The target is the damage-inducible protein DinB from Paenibacillus.

Target sequence: MLEMQSFIHRWNTHREVLHKLVDLNQEGLAEYKPWDGSMSYGELALHIAGSMEMFANTVIRGEFTPPQTKNEWTTMEDVRNLVHRYTESTSSLLASITEEQLQQEIALFGKTAPGFAILNMALDHEIHHKGQLFTFARVAGVSELPFFM

Starting minibinder sequence: FDAAALFDLVAEAGKKGEDAIRAAVLDFFADKDDVIFKSFDYDTEGTGFTHATLIFEHDGRELNVNLTFSNDDQFPDPNALIEVNAQIKYAN

Computed backbone of the complex, before any changes:
């Protein structure tokens, strides 16, 4: 079973690293795409943050709840500000999740899963893509990166 | 209406892109009585999600088909999407 205070601590550990990754000063990093068709570094950072909020909302509502707004950004400062807003919103959402919501079955990816399994997958997804951000930054020429946790 | 059957159909269409998605939903409803296609909206979020909304009229009511796909960077084909959810609902 998922213990929410422990989950939130694990999530904050990784989210703080995401904040450091969008604080990097490499020119052109936000729009950098390592291959044709990839997300840019900025898009990927926002995908991480927006996805966690989307999954938290899904658990709270007991049904899949897609994001309703689009991210508008042009600079790394814009990306940084949006990630901070997502962190504030998601922190509040996670703190509100009840044991009942963690047990409720939700249809996702063609099957049902309890809310706690969706949250575990959401954190796995954030960690997975955060690893990609490290790789993107390295390939873009960033020489100093934070510790991964 | 059978959202699970629709989910399976559009999951394959998501691997082929927007035109295939629209066609798959239209085909799903093609043999259903009194279902009239009204509109298709396809909205790509630049942060990893694509949303398709189809509106039909059925028995004088608005019938909404809402699809969400992931544009996860695991694909070698930029049109290959992973389906996240499919919903068929009447509007309030």
């Amino acid at each position: 079973m998922l213990e929410m205070q422990s989950f939130i601590h694990r999530w904050n550990t990784h989210r703080e690293v995401l904040h450091k990754l969008v604080d990097l000063n490499q020119e052109g990093l936000a729009e950098y795409k390592p291959w044709d068709g990839s997300m840019s570094y900025g898009e990927l950072a926002l995908h991480i943050a927006g996805s966690m909020e989307m999954f938290a909302n899904t658990v709270i509502r007991g049904e899949f709840t897609p994001p309703q707004t689009k991210n508008e950004w042009t600079t790394m400062e814009d990306v940084r500000n949006l990630v901070h807003r997502y962190t504030e919103s998601t922190s509040s959402l996670l703190a509100s999740i009840t044991e009942e919501q963690l047990q409720q079955e939700i249809a996702l990816f063609g099957k049902t899963a309890p809310g706690f399994a969706i949250l575990n997958m959401a954190l796995d997804h954030e960690i997975h893509h955060k690893g990609q951000l490290f790789t993107f930054a390295r390939v873009a020429g960033v020489s100093e990166l934070p510790f991964f946790m | 209406f059978d959202a699970a059957a629709l989910f399976d159909l559009v999951a394959e269409a998501g691997k082929k892109g927007e035109d295939a998605i629209r066609a798959a939903v239209l085909d799903f409803f093609a043999d259903k009585d009194d279902v009239i296609f009204k509109s298709f909206d396809y909205d790509t979020e630049g942060t990893g999600f694509t949303h398709a909304t189809l509106i039909f009229e059925h028995d004088g009511r608005e019938l909404n088909v809402n699809l969400t796909f992931s544009n996860d960077d695991q694909f070698p084909d930029p049109n290959a999407l992973i389906e996240v959810n499919a919903q068929i609902k009447y509007a309030n």

Every effect reported here comes from a model's rating of a predicted interface, so structures and outcomes alike are computed, not measured.

Problem: Binder Gly48, in a loop, only grazes target Met39 and His47. What happens on changing glycine 48 to histidine?

Solution: The design scores far below the start and has no reliable predicted pose. The loop may lack room for a ring, or need a backbone shape that glycine adopts easily.

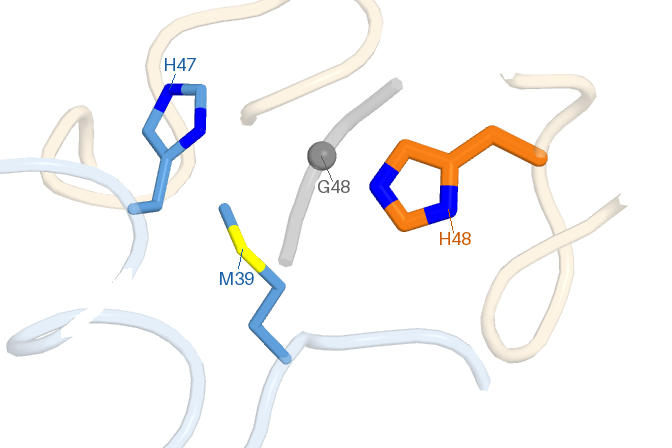
Glycine 48 to histidine is overlaid near target Met39 and His47, with the old residue gray, the new one orange and target residues blue. Here and below, any dashes link polar atoms that lie close in one sampled model; some don't hold up in repeat predictions, and the text doesn't count them.

Problem: In the binder's fourth strand, Asn85 rests against target Phe64 and hydrogen bonds to the backbone of target Ala107. How does asparagine 85 to leucine fare?

Solution: Computed binding goes down sharply from the start, and the binder's placement becomes uncertain. Leucine is similar in size but has no side-chain amide, which suggests that the hydrogen bond matters.

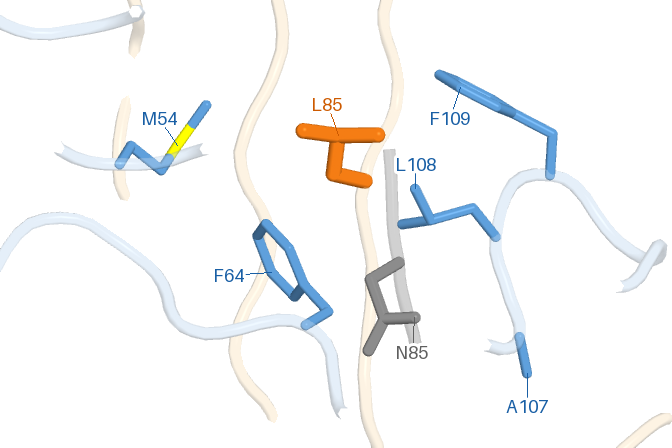
Asparagine 85 to leucine is shown with target Phe64, Ala107 and their neighbours.

Problem: Binder Gly48 makes only faint contact with target Met39 and His47. What does glycine 48 to lysine do?

Solution: It is predicted to be very harmful relative to the start, leaving no dependable pose. A flexible chain does as poorly as a ring, again pointing to limited room or a need for glycine's backbone freedom.

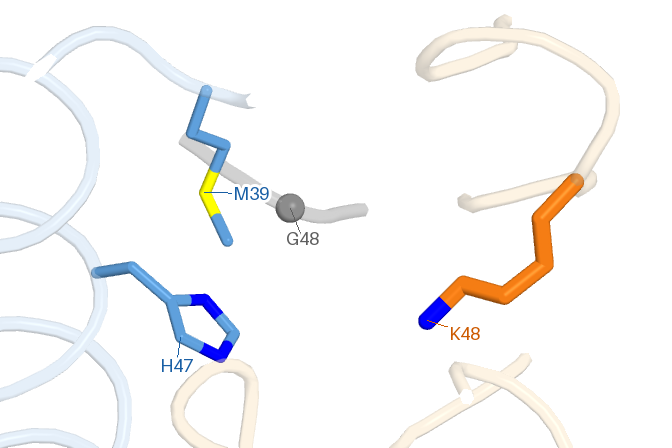
An overlay shows glycine 48 to lysine beside target Met39 and His47.

Problem: Binder Val84, in the fourth strand, touches target Phe64, Leu108 and Phe109, and shares a backbone hydrogen bond with Phe109. What follows from valine 84 to leucine?

Solution: The design scores far below the start, with no clear binding arrangement. Valine branches close to the backbone and favors strands, so the longer leucine may disturb both the packing and the backbone pairing.

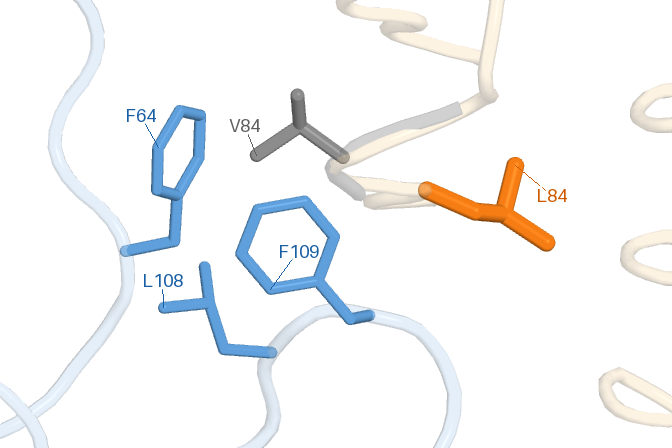
Valine 84 to leucine is overlaid among target Phe64, Leu108 and Phe109.

Problem: Binder Asn71 sits in a loop with no consistent target contact. What is the effect of asparagine 71 to threonine?

Solution: Compared with the start, it is predicted to impair binding severely, and the pose is unresolved. Target contacts do not explain this, though asparagine may help shape the loop.

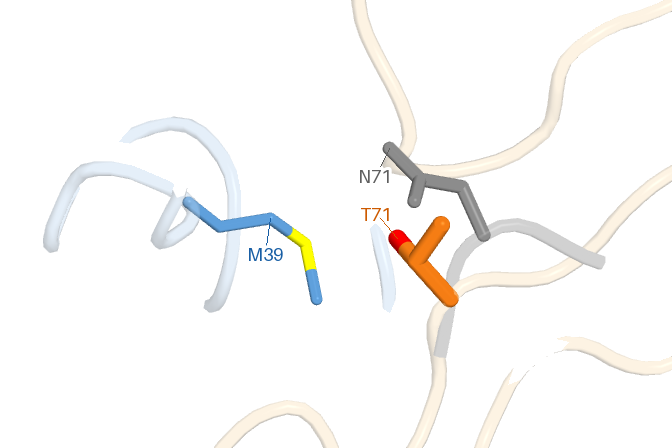
Asparagine 71 to threonine appears with target Met39.

Problem: Binder Asp43, in the first strand, forms a salt bridge with target Lys70. How does aspartate 43 to leucine compare with the start?

Solution: Computed binding goes down steeply, and no trustworthy pose emerges. Leucine cannot pair with the lysine's positive charge, which is the likely cost.

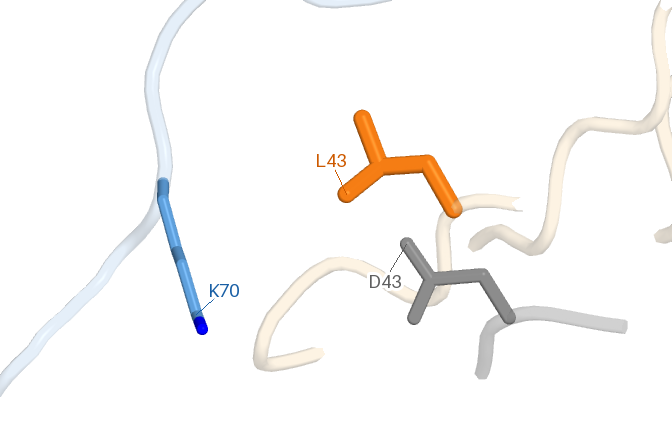
Aspartate 43 to leucine is drawn beside target Lys70.

Problem: Binder Gln74, in a loop, has no lasting contact with the target. What comes of glutamine 74 to aspartate?

Solution: It is predicted to be harmless, scoring about level with the start. Asp74 hydrogen bonds to target His128 and Gln132, and binder Asp73 gains packing and a hydrogen bond with target His129. However, binder Ile82 loses contact with target Phe109, and binder Asn85 loses its bond to target Ala107. Gains and losses may cancel, and the substitution is not kept.

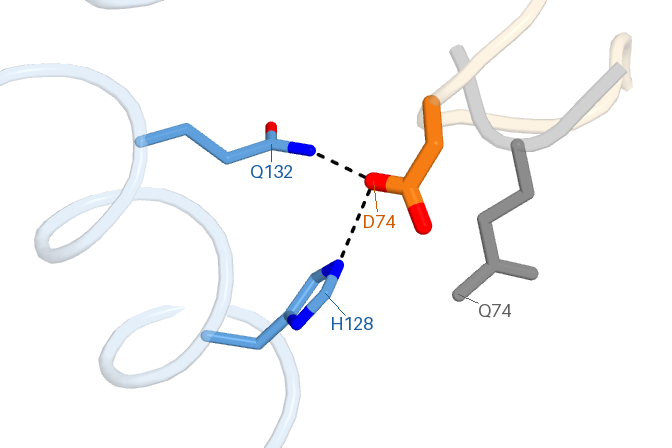
Glutamine 74 to aspartate is shown with target His128 and Gln132.

Problem: Binder Phe7, in the first helix, lies against target Phe109 and Gly110. How does phenylalanine 7 to tryptophan fare?

Solution: The design scores below the start and cannot be placed with confidence. The larger ring may fit poorly against this target loop.

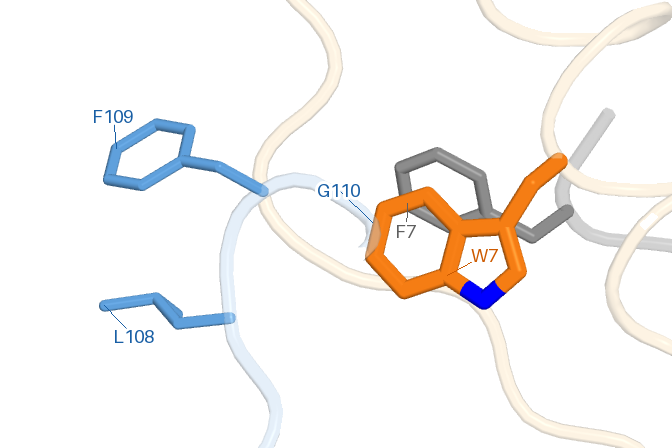
Phenylalanine 7 to tryptophan appears near target Leu108, Phe109 and Gly110.

Problem: Binder Asn85 contacts target Phe64 and bonds to the backbone of target Ala107. What does asparagine 85 to valine do?

Solution: Computed binding goes far down from the start, with no settled pose. Valine suits strands, but like leucine it cannot make the side-chain hydrogen bond, which probably matters more here.

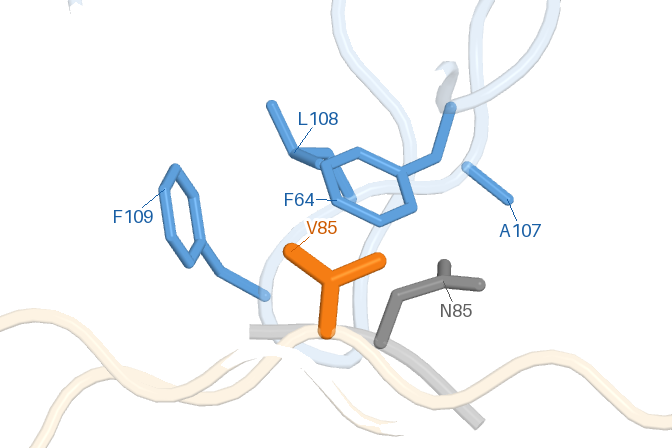
Asparagine 85 to valine is drawn with target Phe64, Ala107, Leu108 and Phe109.

Problem: In the second strand, binder Phe49 presses against His47 and Met54 on a target helix. What happens with phenylalanine 49 to alanine?

Solution: The substitution is predicted to be very harmful against the start, and the pose becomes unreliable. A methyl group presumably leaves bare the surface that the ring covers.

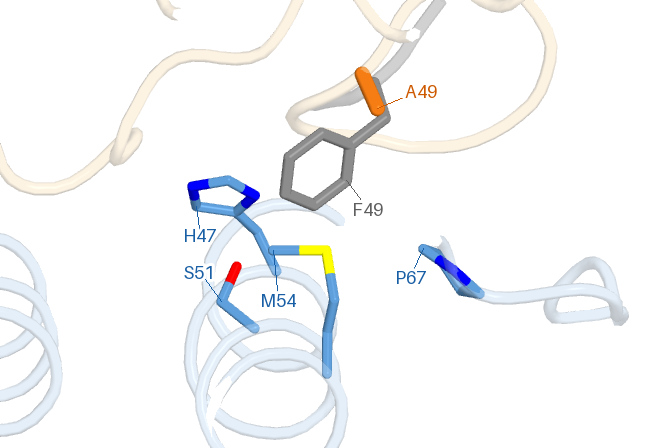
An overlay shows phenylalanine 49 to alanine with target His47, Ser51, Met54 and Pro67.

Problem: Binder loop residue Thr47 touches target Asn71 and hydrogen bonds through its backbone to target His47. What is the effect of threonine 47 to aspartate?

Solution: The design scores far below the start and lacks a convincing pose. Aspartate could in principle keep a backbone bond, so lost packing or a negative charge near target Glu43 may be responsible.

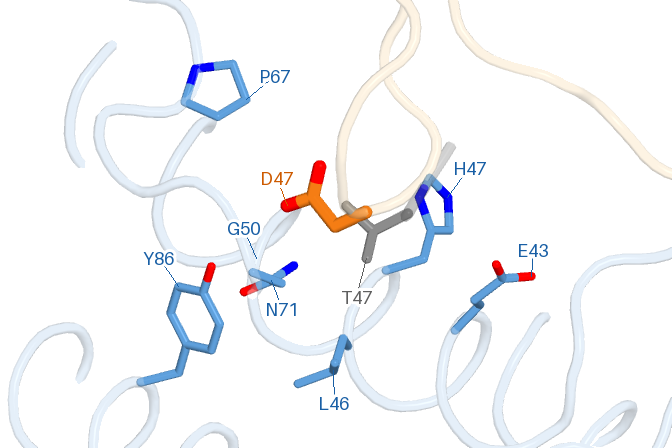
Threonine 47 to aspartate is shown among target residues including Glu43, His47 and Asn71.

Problem: Binder Gly46, in the same loop, just brushes target Glu43. How does glycine 46 to tyrosine compare with the start?

Solution: Computed binding goes up sharply, and this becomes the best design so far. Tyr46 lies against target Pro67, Thr69 and Lys70, while binder His51 gains contact with target Pro66. The broad ring probably helps by covering a stretch of target loop that glycine cannot reach.

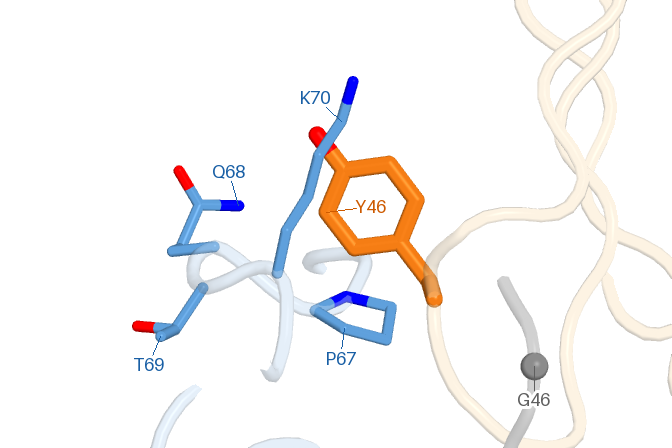
Glycine 46 to tyrosine is overlaid beside target Pro67, Gln68, Thr69 and Lys70.

Problem: With Tyr46 carried forward, binder Asn85 still meets target Phe64 and bonds to the backbone of target Ala107. What follows from asparagine 85 to phenylalanine?

Solution: The variant scores far below the best design so far, and its placement is uncertain. Any ring contact with target Phe64 apparently cannot replace the hydrogen bond, consistent with the leucine and valine results.

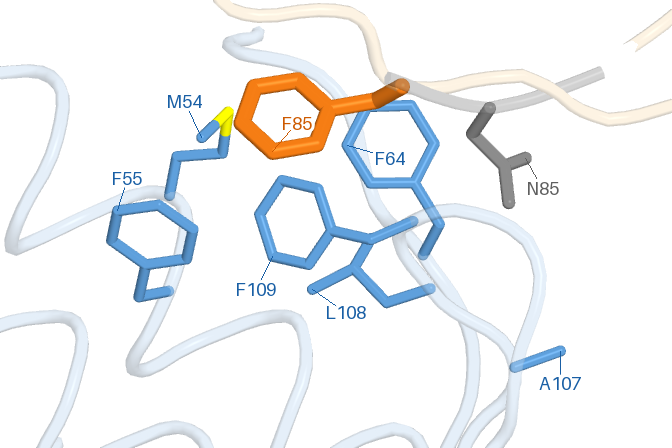
Asparagine 85 to phenylalanine appears with target Phe64, Ala107 and surrounding residues.

Problem: In the Tyr46 design, binder Asp43 retains its salt bridge to target Lys70. What does aspartate 43 to leucine do in this setting?

Solution: It is again predicted to impair binding severely, now against the best design so far, and gives no reliable pose. The tyrosine's contact with target Lys70 seems unable to stand in for the charge pair.

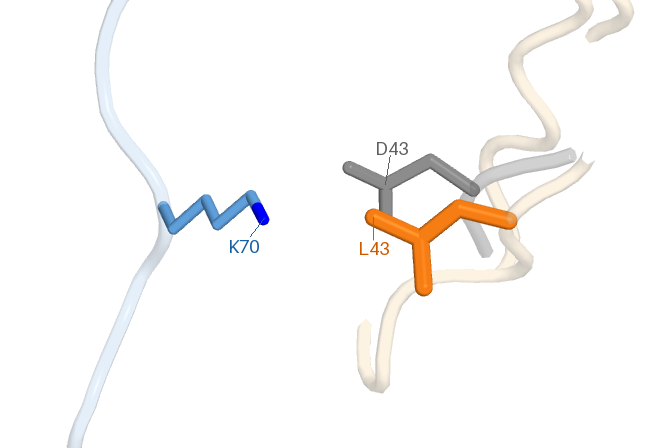
An overlay shows aspartate 43 to leucine next to target Lys70.

Problem: Binder His51, in the second strand, now rests on target Pro66. How does histidine 51 to leucine fare?

Solution: It is predicted to improve binding over the best design so far and is kept. Leu51 only lightly touches target Pro66 and Pro67, while binder Asp72 gains hydrogen bonds to target His47, His125 and His129. The local contacts do not explain the gain well, but a nonpolar side chain beside the prolines may let the binder settle more favorably.

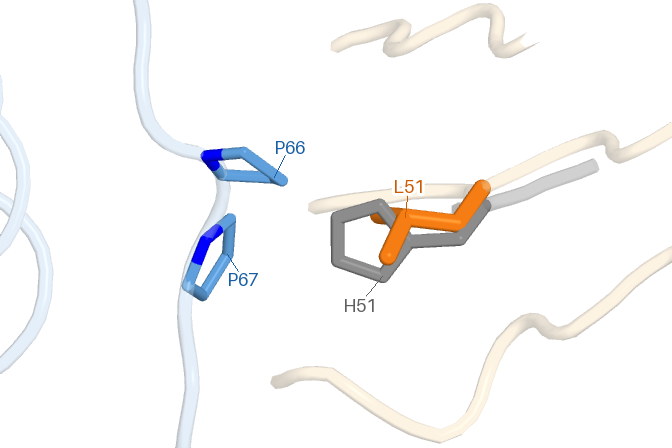
Histidine 51 to leucine is drawn with target Pro66 and Pro67.

Problem: Binder loop residue Asp73 makes only glancing contact with target His128 and His129. What comes of aspartate 73 to methionine?

Solution: The variant scores above the best design so far and replaces it. Met73 nestles against target Trp35, Ser38, Met39, Leu44 and Phe136. A long, flexible, nonpolar side chain probably suits this largely hydrophobic patch better than a short, charged one.

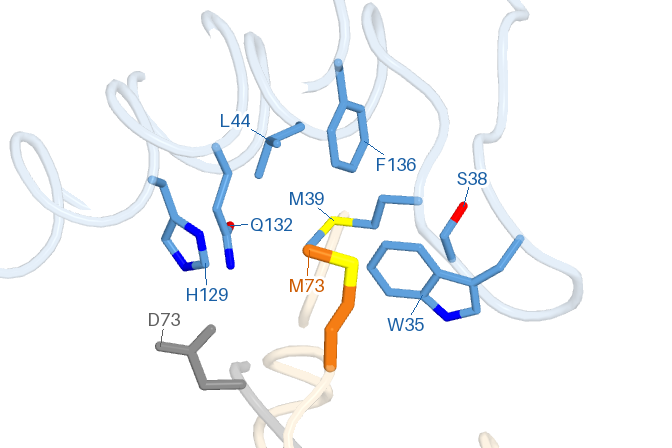
Aspartate 73 to methionine is shown among target residues including Trp35, Ser38, Met39, Leu44 and Phe136.

Problem: Binder Asn71 now skims target Met39. What happens on changing asparagine 71 to lysine?

Solution: Computed binding goes down from the best design so far. Lys71 hydrogen bonds to the backbone of target Gly37 and touches target Ser38, and binder Thr47 gains contact with target Leu46. Yet binder Asp72 loses its bond to target His129, and binder Met73 loses contact with target Leu44. As with threonine, replacing this asparagine may distort the loop.

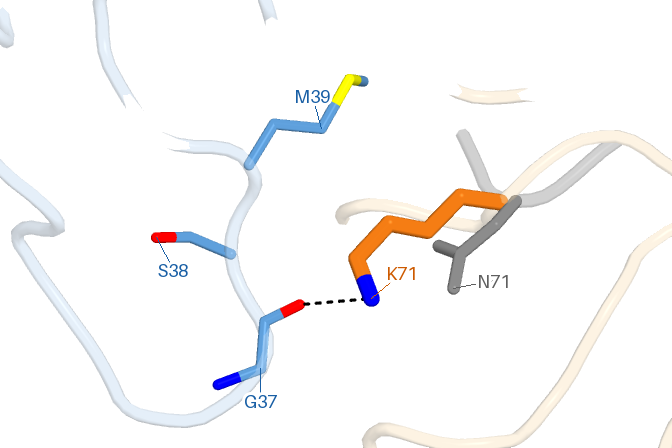
Asparagine 71 to lysine appears beside target Gly37, Ser38 and Met39.

Problem: Binder Pro78, in a loop, sits against target Gly37. What is the effect of proline 78 to leucine?

Solution: It is predicted to be harmful relative to the best design so far. Leu78 still touches target Gly37, so the contacts offer no explanation. Proline's rigidity may help hold the loop in shape.

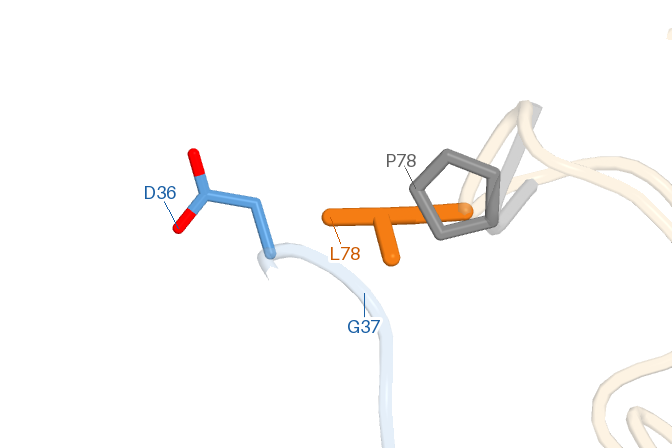
Proline 78 to leucine is drawn with target Asp36 and Gly37.

The best design overall carries glycine 46 to tyrosine, histidine 51 to leucine and aspartate 73 to methionine. It scores far above the start, and its interface is predicted with confidence.

Final sequence: FDAAALFDLVAEAGKKGEDAIRAAVLDFFADKDDVIFKSFDYDTEYTGFTLATLIFEHDGRELNVNLTFSNDMQFPDPNALIEVNAQIKYAN

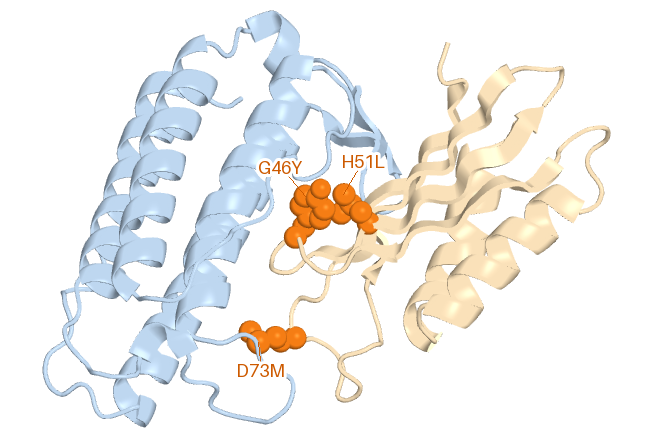
The whole final complex shows the target in pale blue and the binder in pale orange, with side chains that differ from the start as orange spheres.

Against this target, the predictions favor aromatic rings at binder positions 46 and 49: tyrosine along the target loop from Pro67 to Lys70, and phenylalanine against target His47 and Met54. They also favor a flexible nonpolar methionine at binder position 73, reaching the patch around target Trp35 and Phe136, and leucine over histidine at binder position 51. Near target Phe109, fit appears to matter more than bulk, since binder Val84 and Phe7 both score above their larger replacements.

The favored polar anchors are a negative charge at binder position 43, facing target Lys70, and an asparagine at binder position 85 that bonds to the backbone of target Ala107. The predictions argue against hydrophobic replacements at either site, large side chains in place of binder Gly48, and aspartate in place of binder Thr47. They also favor keeping binder Asn71 and Pro78, which touch the target little but may hold their loop in position.